Tuning a nanobody against a phage connector protein

The target is a phage gp6-like head-tail connector protein from Bacillus, possibly a single domain of it, and the binder is a 126-residue nanobody. Nothing here was measured: the structures and binding effects are all computational predictions.

Target sequence: MLEEVKRYLRIDGDEEDQDIESFINTAKQDLIDAGVNENRLVTDLGKTAIKIIVGSLYDGEESKLSKTLLNIITKLKYCGEAP

Starting nanobody: DVQLVESGGGLVQAGGSLRVSCAASGRTSRIFGMGWFRQAPGKEREFVAAISWSDESRYYADSVKGRFTISRDSAKNTVYLQMNSLKPEDTAVYYCAASRFVTEDESLWEVIVSYWGQGTQVTVSS

Predicted structure:
């Protein structure tokens, strides 16, 4: 997940790896707290949500949702692609 | 974890006023929105009001605009709902809600709620 997030954010080098891992864990917990099932976080849609939230944390922005992220959270909660 | 405790509910005559409050405790550093929902018997829970931490924007359902005011204290862990010009149709259990996310779309606040209070009864008599 770390390398995928670094690629998404266009981050080179390893200097921020510990901070990025902490942001990933925060994003996962925020999604779980909002009612997203933990097993949805490993899906492509779940990873996209994590990347968007980590980008906001990395830039020091507030957690105000874009329409895109809100739609993703809704799908993660209510639109299972599960087996 | 976060605990939400409502207080201030009760019985009030139509045309009267009531203030309900909600105190958040626990892991509150990542709460970015708080608000109120209500549920009357036999009806769906509906959005009432919310306040965003990021820009202090306040959002109200059309049915309460001009009558209800949401506010927060300077400590950012307590929100208030001042309810004026109360009507019998405002009778409901009022639930405090807290979220890790905020949205401008008031119809979608329930989707992003992370924590709910136990509710406080507000009864408006004629």
């Amino acid at each position: 997940m770390l390398e995928e997030v670094k690629r998404y954010l266009r981050i080179d080098g390893d200097e921020e790896d510990q901070d990025i891992e902490s942001f990933i864990n925060t994003a996962k917990q925020d999604l779980i707290d909002a009612g997203v099932n933990e097993n949805r976080l490993v899906t492509d849609l779940g990873k996209t949500a994590i990347k968007i939230i980590v980008g906001s944390l990395y830039d020091g922005e507030e957690s105000k949702l874009s329409k895109t992220l809100l739609n993703i959270i809704t799908k993660l909660k209510y639109c299972g692609e599960a087996p | 974890d976060v605990q939400l405790v409502e207080s201030g509910g009760g019985l009030v005559q139509a045309g009267g006023s009531l203030r309900v409050s909600c105190a958040a405790s626990g892991r509150t550093s990542r709460i970015f929105g708080m608000g109120w929902f209500r549920q009357a018997p036999g009806k769906e829970r509906e959005f009432v009001a919310a306040i965003s931490w990021s820009d202090e924007s306040r959002y109200y359902a059309d049915s309460v605009k001009g009558r209800f005011t949401i506010s927060r204290d300077s400590a950012k862990n307590t929100v208030y709902l001042q309810m004026n010009s109360l009507k019998p149709e405002d009778t409901a259990v009022y639930y405090c809600a807290a979220s890790r996310f905020v949205t401008e779309d008031e119809s979608l606040w329930e989707v992003i709620v992370s924590y709910w209070g136990q509710g406080t009864q507000v009864t408006v008599s004629s």

Numbering runs sequentially along each chain, rather than following an antibody scheme. The target's site has an acidic patch (Asp30, Asp33), a nonpolar helical surface (including Ala34, Ile53, Leu70 and Ile73) and a loop running from Glu62 to Leu65. The starting nanobody meets it mostly through CDR3, with salt bridges also coming from CDR1 and CDR2. Each trial makes substitutions in the working design, the best nanobody so far, and is judged against it.

1. Should we expect Arg30Ala/Phe101Ile/Val102Phe to leave binding intact, or change it? Prediction: change it, for the worse. Originally, CDR1's Arg30 forms a salt bridge with target Asp30, while CDR3's Phe101 rests against target Asp30, Ala34, Ile53, Leu65 and Ile73, and Val102 lies beside target Lys64. The variant cannot be placed reliably. Losing a charge and an aromatic ring could both matter, but their effects can't be separated.

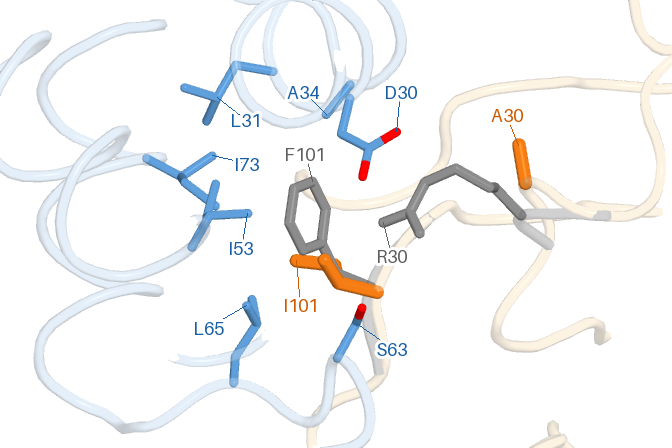
Phe101Ile and Arg30Ala, laid onto the earlier pose near target Asp30, Ile53 and Leu65, with old side chains gray, new ones orange and target residues blue. Each close-up shows one of several predicted models, with close polar atoms joined by dashes; the text follows the consensus of the predictions, so the two can differ.

2. Is binding stronger or weaker with Val102Tyr/Val113Asp, both in CDR3? Prediction: weaker. Val102 makes a backbone hydrogen bond with target Leu65, and Val113 grazes target Asp33 and Ala34. No dependable pose emerges. Tyrosine may crowd the target's loop, or the new aspartate may be repelled by target Asp33.

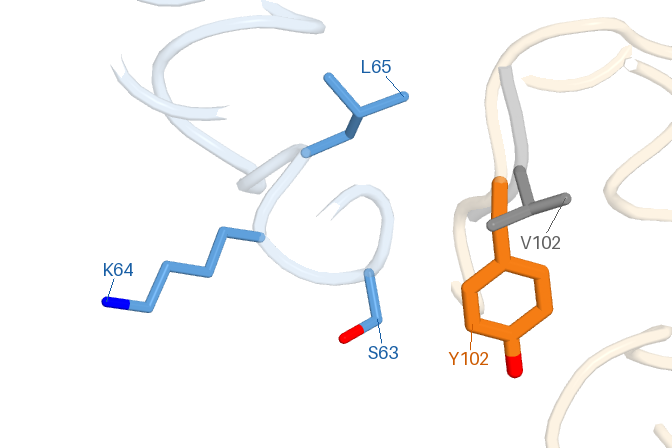
Val102Tyr beside target Ser63, Lys64 and Leu65.

3. How does Phe101Arg/Thr103Ile/Val111Glu compare with the working design? Prediction: binding is likely impaired. In CDR3, Thr103 touches target Leu70, and Val111 leans on target Thr74 and Tyr78. The variant's position is uncertain. A plausible cause is that charges replace the nonpolar Phe101 and Val111, and burying a charge is costly.

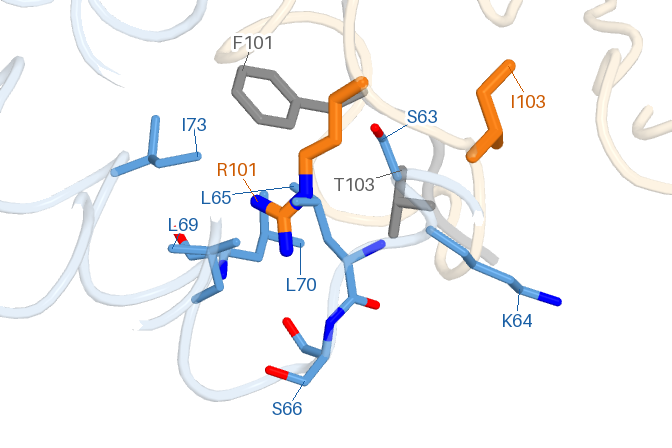
Phe101Arg and Thr103Ile, laid onto the earlier pose near target Leu65, Leu70 and Ile73.

4. Does Arg30Tyr/Phe32Tyr, in CDR1, favor binding or disfavor it? Prediction: it disfavors it. Arg30 lies against target Thr26 and pairs with target Asp30, whereas Phe32 only brushes target Glu62 and Ser63. The model settles on no clear arrangement. Tyrosine cannot form a salt bridge, which makes position 30 the likelier culprit.

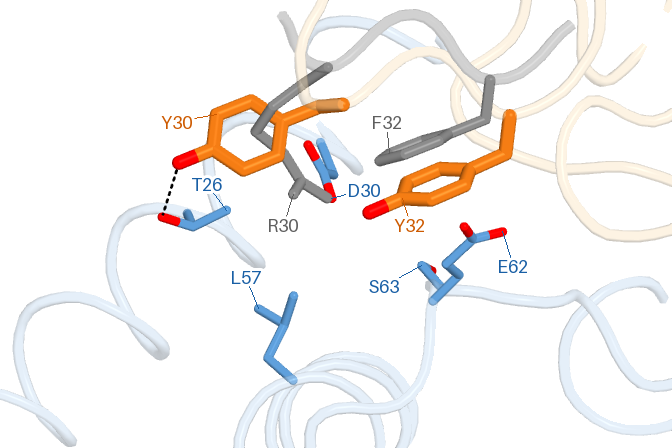
Arg30Tyr and Phe32Tyr near target Thr26, Asp30, Glu62 and Ser63.

5. Is Phe101Trp/Thr103Ile harmful or helpful to the complex? Prediction: helpful. Trp101 keeps the phenylalanine's partners and adds target Leu69, while Ile103 lacks the threonine's contact with target Leu70. Binder Val111 picks up that leucine, and Val102 gains a backbone hydrogen bond with target Ser63, although binder Arg30 and Arg100 each give up some packing. The larger ring probably fills the nonpolar surface better, but it is not tested alone. Both substitutions enter the working design.

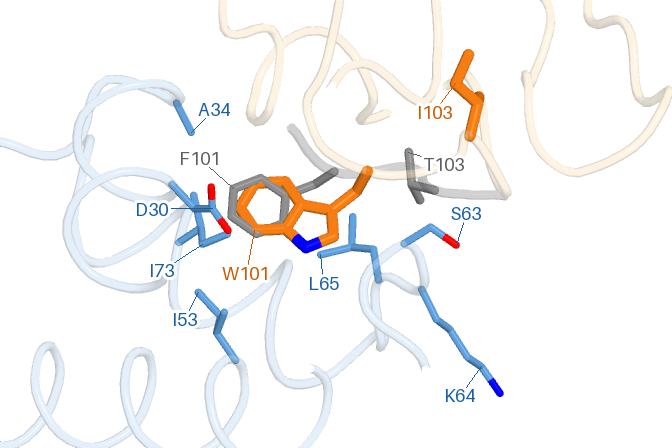
Phe101Trp and Thr103Ile with target Ala34, Ile53, Leu65 and Ile73.

6. Should we expect Trp101Phe/Ser114Pro to preserve binding, or alter it? Prediction: alter it, much for the worse. Trp101 covers the nonpolar surface, and Ser114, late in CDR3, sits against target Asp33. The variant has no trustworthy pose. Since the starting design docks with Phe101, suspicion also falls on proline, which restricts the backbone and removes its amide hydrogen.

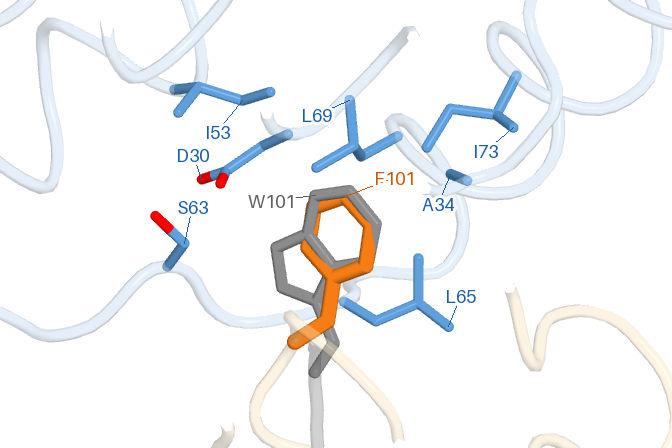
Trp101Phe among target Ile53, Leu65, Leu69 and Ile73.

7. Which word fits binding with Arg100Lys/Ser114Gly, stronger or weaker? Prediction: weaker, by a wide margin. CDR3's Arg100 currently forms a salt bridge with target Asp30 and a hydrogen bond to the backbone of target Glu62. The variant cannot be placed with confidence. Lysine keeps the charge but may be unable to serve both partners, and glycine removes the side chain beside target Asp33.

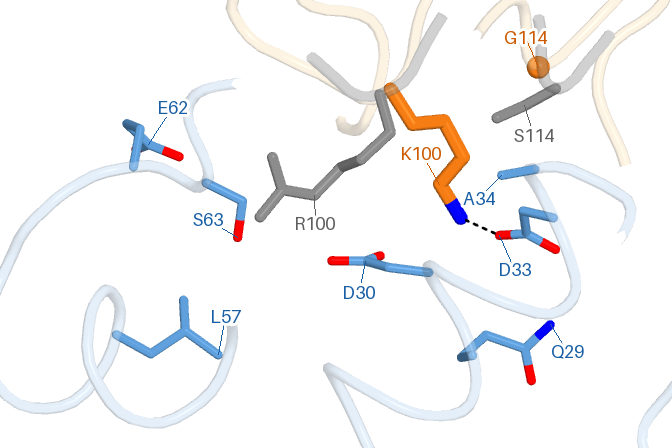
Arg100Lys and Ser114Gly near target Asp30, Asp33 and Glu62.

8. What is the expected outcome of Ser54Met/Glu110His/Val111Ala? Prediction: binding is likely much impaired. CDR2's Ser54 and CDR3's Glu110 only skim target Ser63 and Lys77, respectively. Val111 does more, touching target Leu70 and Thr74 and making a backbone hydrogen bond to target Lys77. With no reliable pose to inspect, lost packing from the smaller alanine is a reasonable guess.

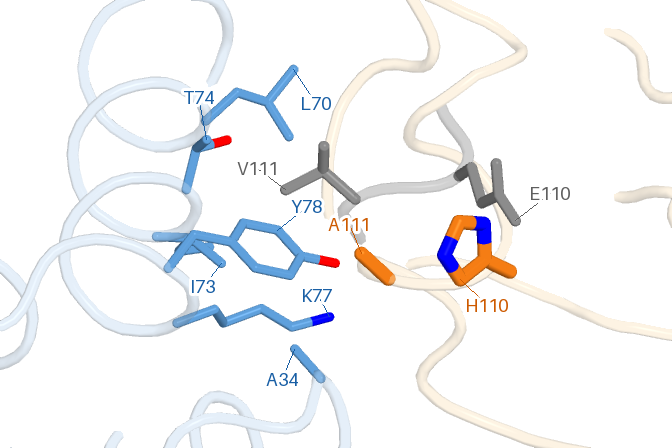
Val111Ala and Glu110His near target Leu70, Thr74 and Lys77.

9. Does Arg100Gln/Val113Leu work for binding or against it? Prediction: against it. Glutamine can hydrogen-bond but cannot reproduce Arg100's salt bridge with target Asp30, and leucine adds bulk where Val113 hardly meets target Asp33 and Ala34. Either might explain why the model finds no convincing placement.

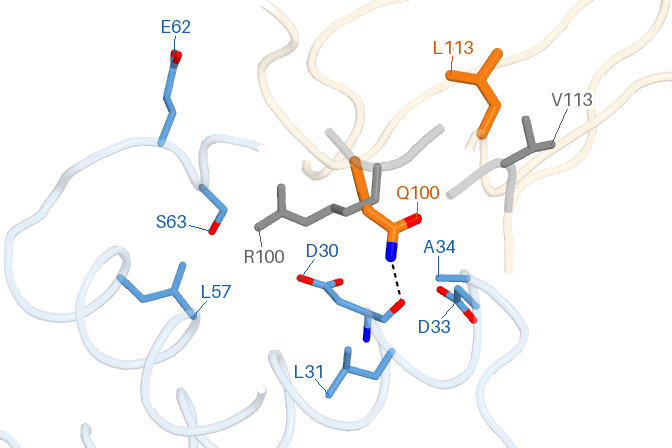
Arg100Gln and Val113Leu near target Asp30, Asp33, Ala34 and Glu62.

10. Does Arg30Thr/Glu104Asp/Ser114Gly harm or help the complex? Prediction: it harms it greatly. In the working design, Arg30 forms salt bridges with target Asp30 and Glu62, while CDR3's Glu104 just grazes target Leu65. The variant's pose is unresolved. A short, neutral threonine cannot replace those bridges, and glycine again strips away the serine next to target Asp33.

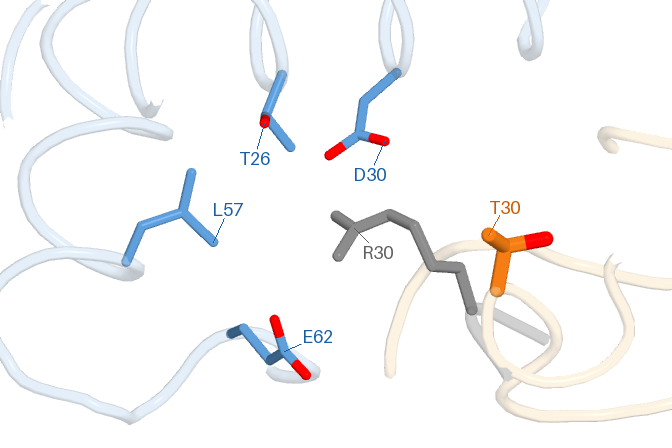
Arg30Thr, laid onto the earlier pose near target Thr26, Asp30 and Glu62.

11. Will Phe32Pro/Gly33Leu/Val111Ile leave binding as it is, or change it? Prediction: change it, for the better. In CDR1, Pro32 keeps target Ser63 but loses Glu62, and position 33 has no steady contact before or after. Ile111 retains target Leu70 and the hydrogen bond to Lys77, dropping Thr74. Elsewhere, binder Ile103 gains target Leu65 and Leu70, and Val102 regains its backbone bond with target Leu65. The gains are indirect, so the loops may simply seat better. All three substitutions are carried forward.

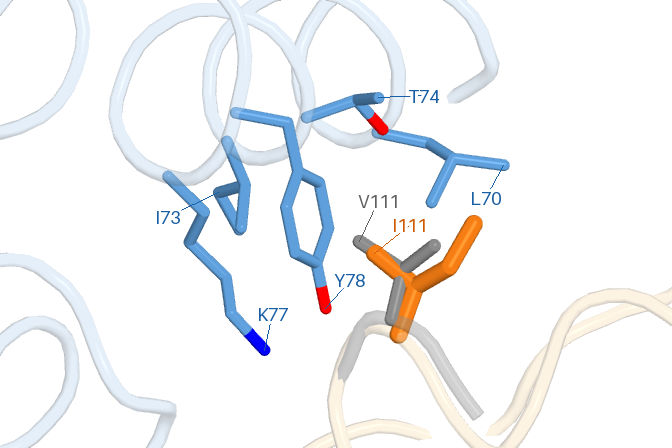
Val111Ile beside target Leu70, Ile73, Thr74 and Lys77.

12. Stronger or weaker: what does Val102Asp/Leu108Lys do to binding? Prediction: stronger. Asp102 forms a salt bridge with target Lys64, keeping the backbone bond to target Leu65 but not the one to Ser63. CDR3's Lys108 touches target Leu70 as the leucine did, presumably through its hydrocarbon stem. Binder Asp55 and Tyr59 also engage target Lys64, and Trp101 reaches target Leu31, while Ile103 lets go of target Leu65. Charge pairing around Lys64 may explain the gain. Both substitutions stay.

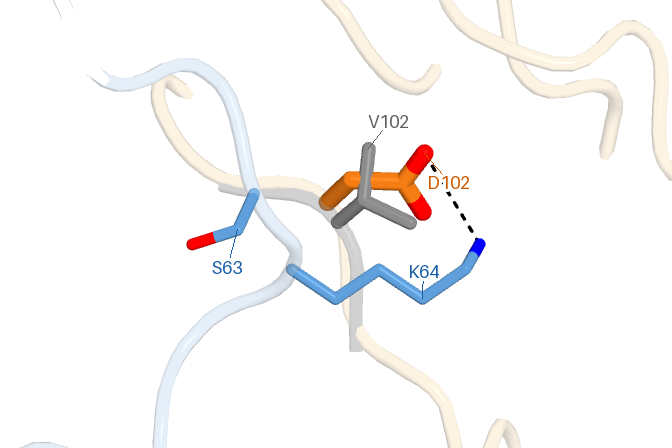
Val102Asp next to target Ser63 and Lys64.

13. Where does Trp101Ile/Tyr115Leu stand relative to the working design? Prediction: binding is likely severely impaired. Trp101 spans the target's nonpolar surface from Leu31 to Ile73, and Tyr115, at the end of CDR3, touches and hydrogen-bonds to target Asp33. No credible pose is found. Both replacements are hydrophobic, but isoleucine offers less surface and leucine has no hydroxyl, and either loss could count.

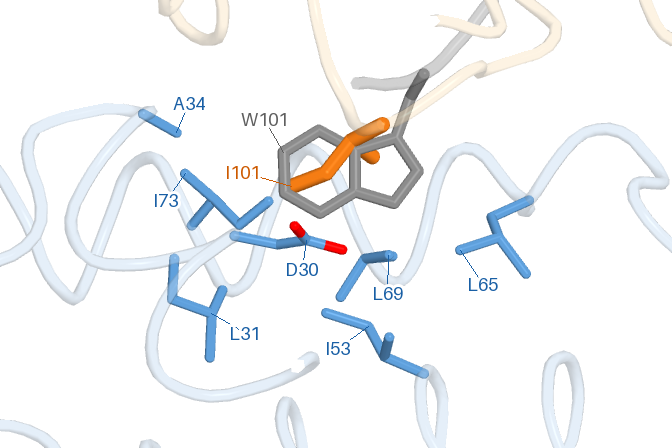
Trp101Ile among target Leu31, Ala34, Ile53, Leu65 and Ile73.

14. Is binding favored or disfavored by Arg30Leu/Ser114Asn? Prediction: strongly disfavored. Leucine removes the charge that Arg30 presents to target Asp30, and asparagine puts a larger group where Ser114 meets target Asp33. The model cannot position this variant reliably, so the cost of each remains unknown.

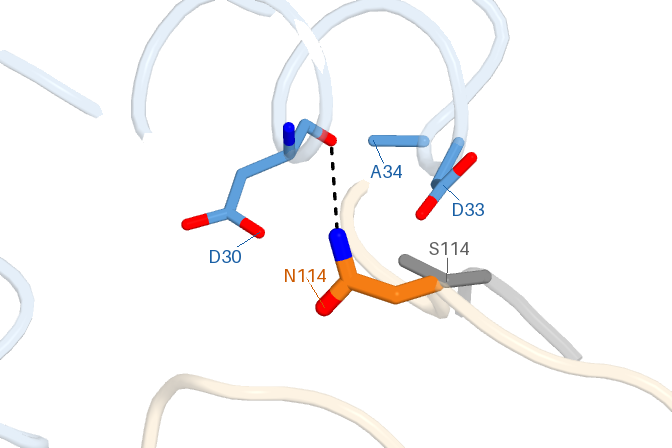
Ser114Asn near target Asp30, Asp33 and Ala34.

15. Is Glu104Tyr/Ile112Val/Ser114Thr, all in CDR3, harmful or helpful? Prediction: very harmful. Val112 touches target Leu65 and Ile73 just as Ile112 did, and Thr114 still meets target Asp33. Position 104 trades a glancing contact with target Lys64 for one with Lys67. These small differences do not explain so large a drop.

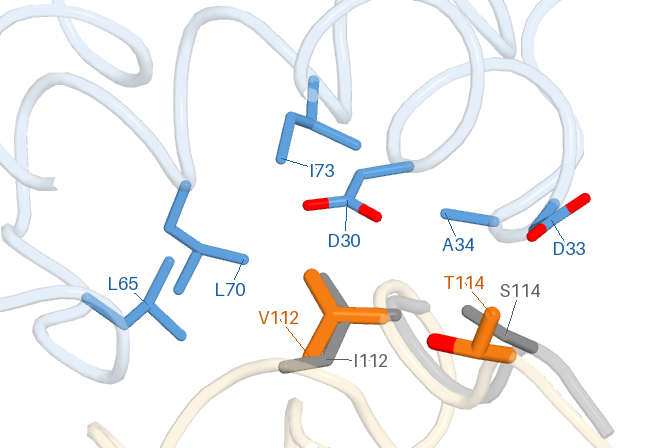
Ile112Val and Ser114Thr with target Asp33, Leu65 and Ile73.

16. Should we expect binding to hold steady or shift with Arg30Gln/Ile111Ser/Ser114Val? Prediction: shift, sharply for the worse. The variant gives up Arg30's salt bridge to target Asp30, puts a small polar residue where Ile111 meets target Leu70, and places a branched nonpolar one beside target Asp33. It has no dependable pose, and any of the three could contribute.

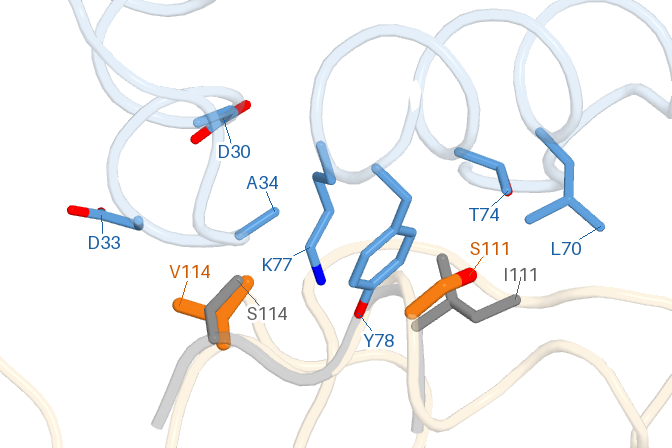
Ile111Ser and Ser114Val near target Asp33, Leu70, Thr74 and Lys77.

17. Does Ser52Arg/Glu106Phe make binding stronger or weaker? Prediction: stronger. Neither position, in CDR2 and CDR3 respectively, holds a steady target contact before or after. Binder Arg30 gains a hydrogen bond to the backbone of target Glu62, and Pro32 and Trp101 settle against target Ser63. Meanwhile, binder Asp55 and Tyr59 release target Lys64, and Arg100 loses its salt bridge to target Asp30. This mixed exchange doesn't clearly account for the gain. Both substitutions are kept.

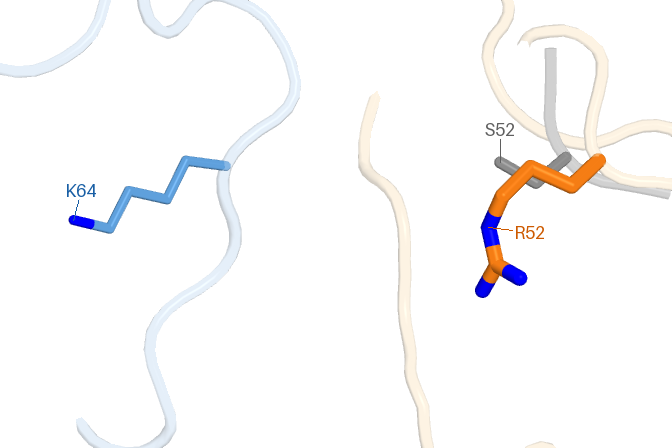
Ser52Arg with target Lys64.

The best design overall comes from trial 17 and carries Phe32Pro/Gly33Leu/Ser52Arg/Phe101Trp/Val102Asp/Thr103Ile/Glu106Phe/Leu108Lys/Val111Ile. It has a confidently modelled interface and is predicted to bind far better than the starting nanobody.

Final nanobody: DVQLVESGGGLVQAGGSLRVSCAASGRTSRIPLMGWFRQAPGKEREFVAAIRWSDESRYYADSVKGRFTISRDSAKNTVYLQMNSLKPEDTAVYYCAASRWDIEDFSKWEIIVSYWGQGTQVTVSS

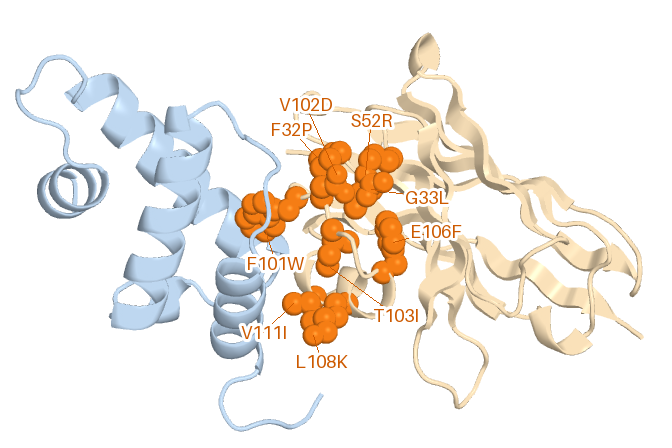
The whole final complex, with the target pale blue, the binder pale orange and side chains that differ from the start as orange spheres.

So what does this target want? Substitutions always came in groups, so each preference is an inference. The predictions favor a large aromatic residue at binder position 101, with tryptophan covering target Leu31, Ala34, Ile53, Leu65 and Ile73. Around it they favor branched nonpolar side chains: Ile103 against target Leu65, Ile111 against target Leu70, Thr74 and Tyr78, and Ile112 against target Leu65 and Ile73. Aspartate suits position 102, although in the final model it holds the target's loop by a backbone bond to Ser63, without the salt bridge to Lys64.

At the acidic patch, the predictions favor binder Arg30 and Arg100 beside target Asp30, and binder Ser114 and Tyr115 beside target Asp33. Every variant that replaces one of these four fares worse, and far worse whenever Ser114 is involved. The models also argue against isoleucine or arginine at binder position 101, aromatic rings at 102, and small or charged residues at 111. Extra negative charge near target Asp33 looks best avoided too, and the nanobody's own Asp1 already sits close to it.